Shaping a helical minibinder against the flagellar protein FlaF

A binder that lies across a helical surface has to solve two chemical problems at once: covering exposed hydrophobic side chains, and accommodating the charged and polar groups among them. The site here, on FlaF from Cohaesibacter, mixes methionine, valine, leucine, isoleucine and phenylalanine with arginines, aspartates and amides. An 89-residue minibinder meets it with two helices.

Target sequence: MYNQSAAKAYQQAGNIGGSPREKEAAMFLKAAAFLQRAKAETSTREDWDHALSFNRNVWTFIVGELMDDNHEMPAEIRQNIVNLGIFTFNQTLRIIGEPRSTGVDALININRSIAEGLRGKT

Starting binder sequence: MKKEDDRRKEVKKEYIKQFIKDLKFLFKKAKKKLRKEMSEEDDEESDDDDDDDSDTYNKDDIRFYKRLLKAFKKNLKKWKKELKELEED

All structures, and all verdicts on whether binding strengthens, weakens or holds, come from computation rather than experiment. Each step makes substitutions in the parent, the best design so far, and is compared with it. Substitutions are always in the binder, and FlaF residues are marked as the target's.

The first step makes D60->S, D61->A and Y65->F in the second helix. D60 grazes target A75, D61 forms a salt bridge with target R78, and Y65 lies against target M67 and hydrogen-bonds to its backbone. Computed binding is essentially unchanged, so the parent stays. S60 and A61 make no lasting contact, while F65 still rests on the methionine. The salt bridge and hydrogen bond appear dispensable, at least in this combination.

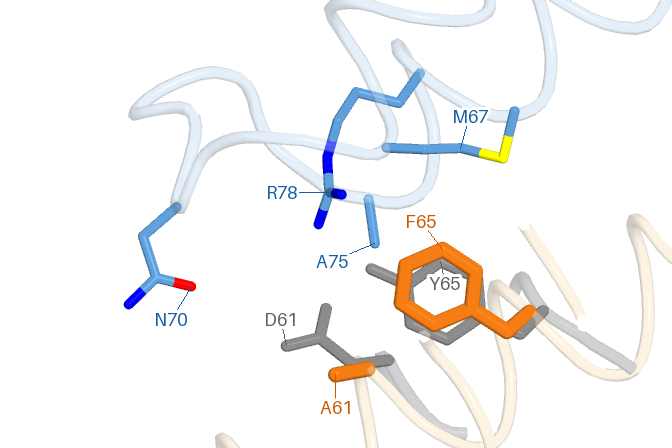
Y65->F and D61->A, with old side chains in gray, new ones in orange, and target M67, N70, A75 and R78 in blue. The close-ups each come from a single predicted structure, whose polar contacts are dashed; the description keeps to bonds found in a majority of the models.

Next come K12->M, L26->K and F64->T. K12 touches target L93 and I96, L26 covers target V63 and M67, and F64 sits among target M67, R78, Q79 and V82. The variant scores far below the parent, and the model cannot place it reliably. Putting a charge at 26 and a small polar group at 64 plausibly spoils the hydrophobic cover around the target's methionine, though the effects cannot be separated.

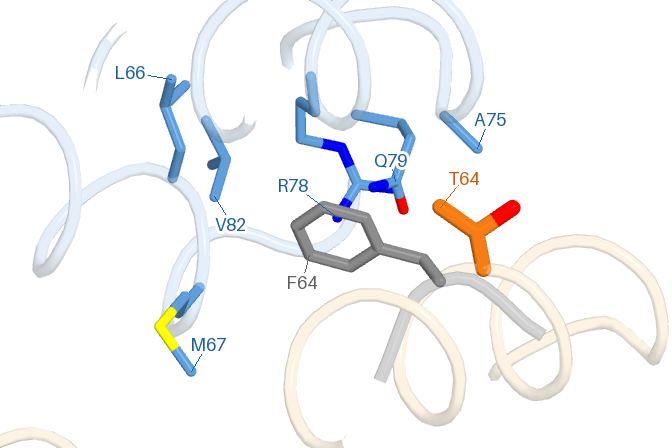
F64->T beside target L66, M67, A75, R78, Q79 and V82.

The third step pairs Y65->F with N75->Q. Y65 has its side-chain and backbone contacts with target M67, and N75 hydrogen-bonds to target N90. The modelled interface improves, and both substitutions are carried forward. F65 stays on the methionine, while Q75 keeps the hydrogen bond and also reaches target I86. Glutamine's extra methylene may add packing without sacrificing the amide, although it is never tested alone.

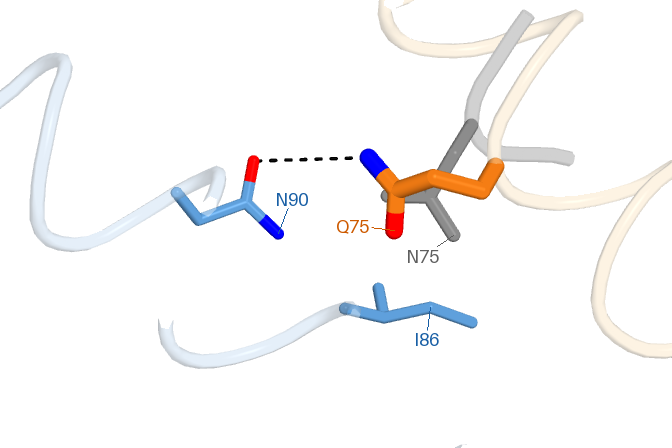
N75->Q with target I86 and N90.

Y15->K, L26->I and F64->R follow. In this parent Y15 hydrogen-bonds to target D49 and S53 and nestles against target L52, T92 and I96. L26 touches target V63 and M67, and F64 leans on target R78 and Q79. By the model, the variant is far less likely to bind, and no dependable arrangement emerges. Lysine probably cannot replace a ring that serves polar and nonpolar neighbors together, and R64 may be repelled by the target's arginine.

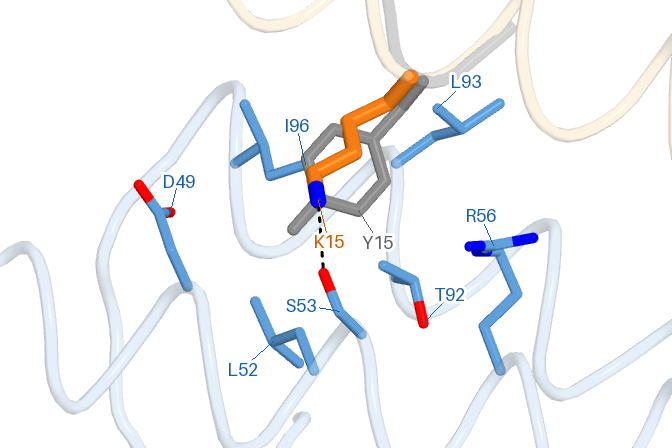
Y15->K among target D49, L52, S53, R56, T92, L93 and I96.

Step five makes R67->H, F72->L and W79->R. R67 rests on target Q79, F72 spans target M67, V82 and I86, and W79 lies on target F89 while hydrogen-bonding to target N90. Computed binding goes down, and the parent is kept. H67 and L72 have no persistent partners, and R79 touches target L93 instead of tryptophan's neighbors. Losing two large aromatic surfaces is a likely cause.

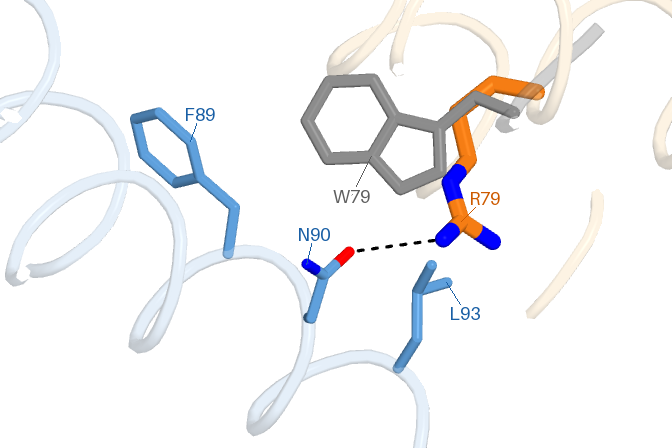
W79->R near target F89, N90 and L93.

The sixth step combines L26->F, K33->G and R67->T. L26 contacts target V63 and M67, K33 pairs with target D68, and R67 touches target Q79. The predicted effect is neutral, and nothing is carried forward. F26 spreads over target T60, V63 and G64, T67 retains its predecessor's contact, and G33 contacts nothing steadily. The ring evidently fits, but any benefit could be offset by the lost salt bridge or by glycine's poor helix propensity.

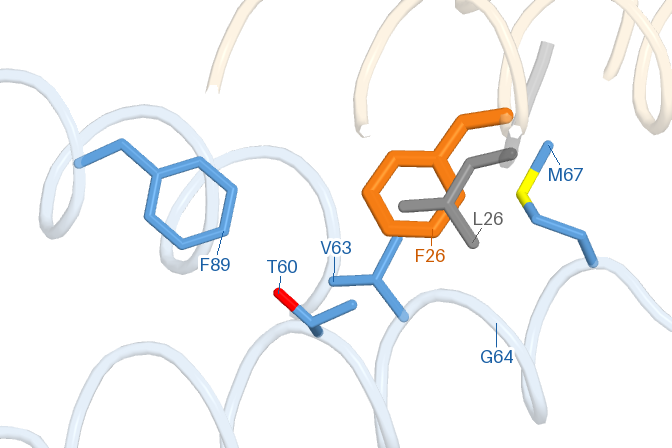
L26->F with target T60, V63, G64, M67 and F89.

Then F19->D and K33->S are made in the first helix. F19 is surrounded by target R56, F89, T92 and L93, and K33 has its salt bridge to target D68. The modelled interface deteriorates, so both are dropped. The binder adopts a different pose, with D19 meeting target Q91 and R94, and S33 meeting target E76 and N80. A carboxylate is probably too costly to bury where phenylalanine sat, so these new polar contacts look like a consequence of displacement.

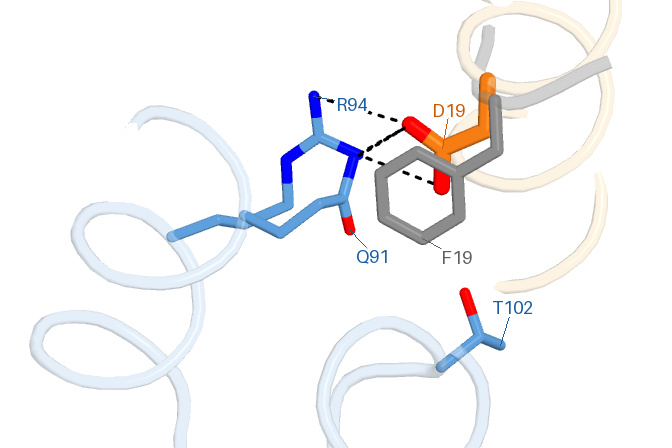
F19->D, with the old binder overlaid on the new pose, near target Q91, R94 and T102.

Step eight tries A30->F and F72->L. Both original residues touch target M67, and F72 extends to target V82 and I86. The pair scores far below the parent, with no trustworthy complex to inspect. A ring at 30 may crowd a space that suits alanine, while leucine at 72, now seen in two unfavorable variants, may be too short to cover the patch.

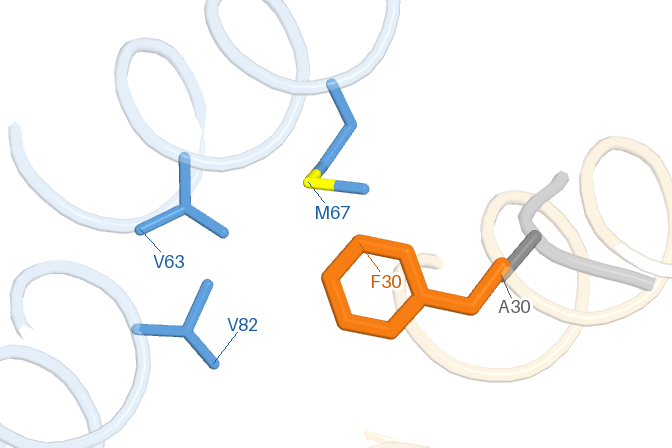
A30->F beside target V63, M67 and V82.

V11->D and L26->E come next. V11 lies against target I96, and L26 against target V63 and M67. The predicted effect is negative, and the parent stands. D11 forms a salt bridge with target R45, and E26 touches only the methionine, which loses contact with binder A30 and F72. The new ion pair apparently fails to repay the loss of nonpolar packing.

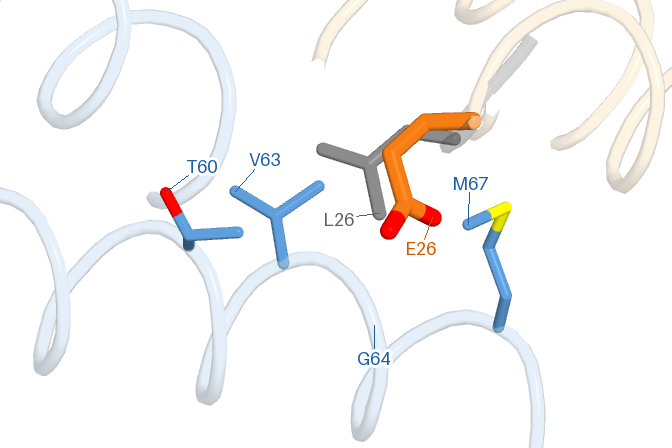
L26->E with target T60, V63, G64 and M67.

The tenth step makes K33->S and F64->M. K33 pairs with target D68, and F64 rests on target R78 and Q79. Computed binding goes up, making this variant the parent. S33 hydrogen-bonds to the backbone of target M67 and touches target D69, which binder K36 also now reaches. M64 keeps the ring's partners and adds target A75. A short hydroxyl side chain may let the helix approach the target's loop, and flexible methionine may fit its niche better; either or both could be responsible.

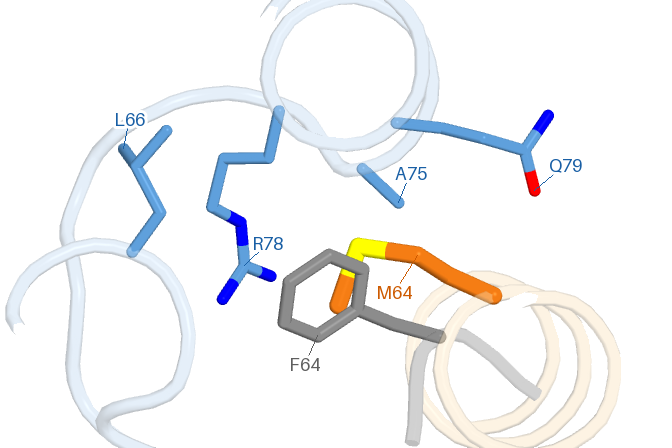
F64->M with target L66, A75, R78 and Q79.

K12->R and R67->L are tried on this background, where K12 touches target L93 and R67 only brushes target Q79. The variant scores level with the parent and is not adopted. R12 hydrogen-bonds to the leucine's backbone, and L67 remains marginal. Arginine preserves lysine's length and charge, and position 67 seems too peripheral to matter much.

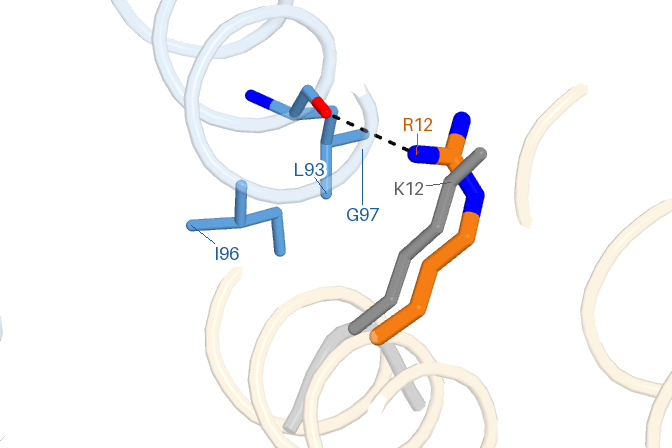
K12->R near target L93, I96 and G97.

Step twelve makes S33->Y, F65->Y and L68->W. S33 engages the backbone of target M67 and touches target D69, F65 rests on that methionine, and L68 fits against target M67, Q79 and V82. The modelled interface deteriorates sharply, and the parent remains. Yet contacts are plentiful: Y33 lies along target M67, D68 and D69, Y65 regains its backbone hydrogen bond, and W68 touches target M67, R78 and V82 and hydrogen-bonds to target Q79. These do not explain the drop, though the extra bulk may hinder close approach, since binder K36 and E37 lose touch with target D69.

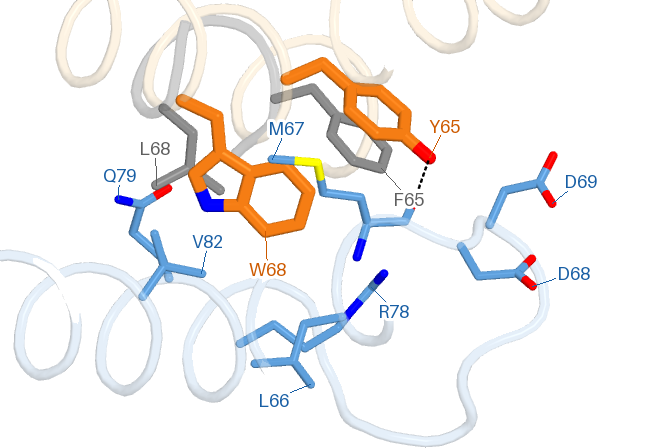
L68->W and F65->Y with target L66, M67, D68, D69, R78, Q79 and V82.

F65->H and E82->I follow. F65 sits on target M67, while E82 barely reaches target L93. The model finds this variant less likely to bind, so it is set aside. H65 keeps the packing and adds a hydrogen bond to the methionine's backbone, and I82 has no stable partner. Binder R7, R8 and K12 lose contacts, suggesting a small shift, but the cause is unclear.

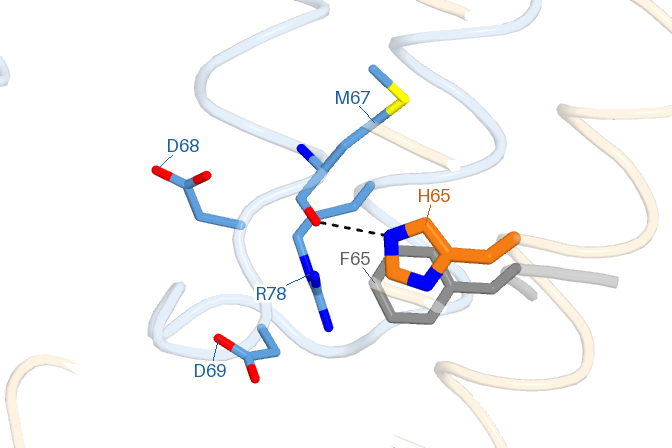
F65->H beside target M67, D68, D69 and R78.

Step fourteen makes R8->Y and K12->G early in the first helix, where R8 touches target P99 and K12 touches target L93. Computed binding falls steeply, and neither is kept. Y8 still meets the proline, but G12 merely grazes target I96. Glycine removes the aliphatic stem that lysine and arginine share and may loosen the helix, making it the likelier culprit.

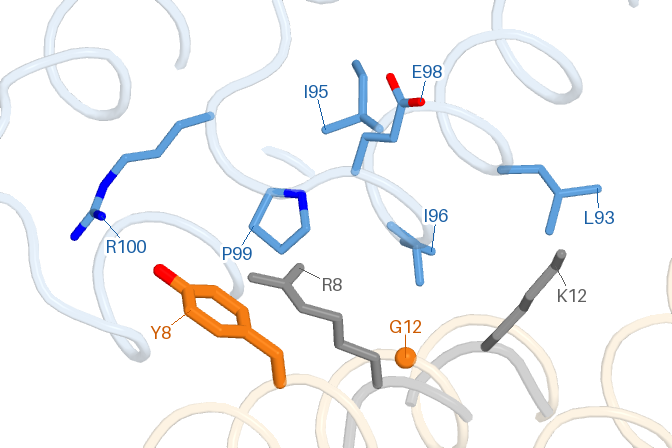
R8->Y and K12->G with target L93, I95, I96, E98, P99 and R100.

The next pair is D60->F and M64->N. D60 is in slight contact with target A75, whereas M64 lies against target A75, R78 and Q79. The predicted effect is strongly negative, leaving the parent in place. F60 picks up the alanine and arginine, but N64 hardly reaches the glutamine. Together with the threonine and arginine variants, this suggests that position 64 needs a sizeable nonpolar side chain.

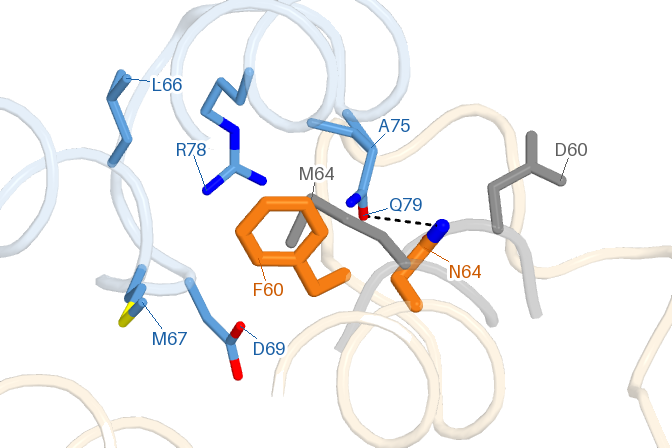
M64->N and D60->F near target L66, M67, D69, A75, R78 and Q79.

Step sixteen makes Q18->M, F25->M and L26->F. Q18 rests on target R56, F25 has no regular partner, and L26 now touches only target V63. The variant scores above the parent and replaces it. M18 stays against the arginine, M25 brushes target T60, and F26 covers target T60, V63 and G64. A flat ring should suit the shallow surface at a glycine, but L26->F also appeared in a neutral variant, so the gain belongs to the set.

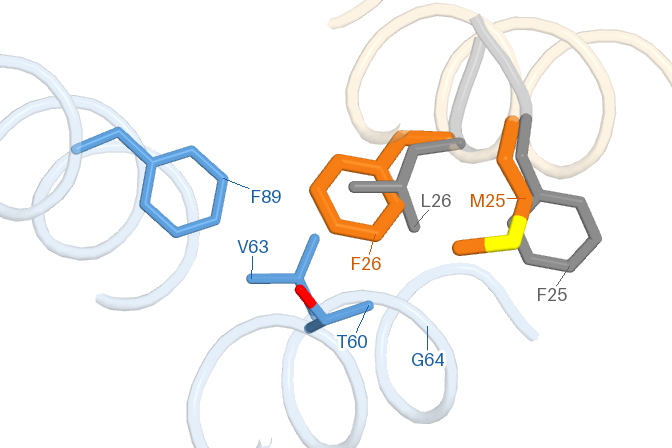
L26->F and F25->M with target T60, V63, G64 and F89.

This design is the best overall, carrying Q18->M, F25->M, L26->F, K33->S, F64->M, Y65->F and N75->Q. It scores far above the start, and its interface is predicted with confidence.

Final binder sequence: MKKEDDRRKEVKKEYIKMFIKDLKMFFKKAKKSLRKEMSEEDDEESDDDDDDDSDTYNKDDIRMFKRLLKAFKKQLKKWKKELKELEED

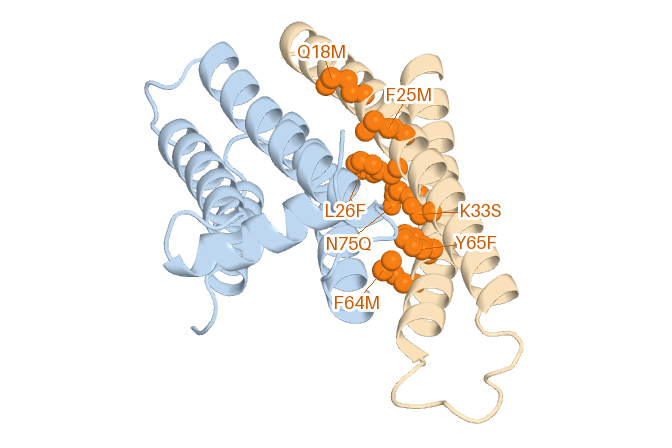
The final complex, with the target in pale blue, the binder in pale orange, and side chains that differ from the start as orange spheres.

The predictions favor a hydrophobic strip with polar partners along its edges. On the binder's first helix, that means Y15 bridging target D49 and the L52, T92 and I96 patch, F19 against target F89 and L93, a long side chain at 12, and leucine or phenylalanine at 26 over target V63. Small residues are favored at 30 and 33, with serine at 33 bonding to the target's backbone around M67.

On the second helix, the predictions favor methionine at 64 against target A75, R78 and Q79, and F65, L68 and F72 gathered around target M67. Q75 and W79 each combine packing with a hydrogen bond to target N90, while position 67 looks tolerant. The model disfavors variants that put charge at 15, 19 or 26, polar side chains at 64, glycine at 12, leucine at 72, or large rings at 30, 33 or 68, though each of these was tested alongside other substitutions.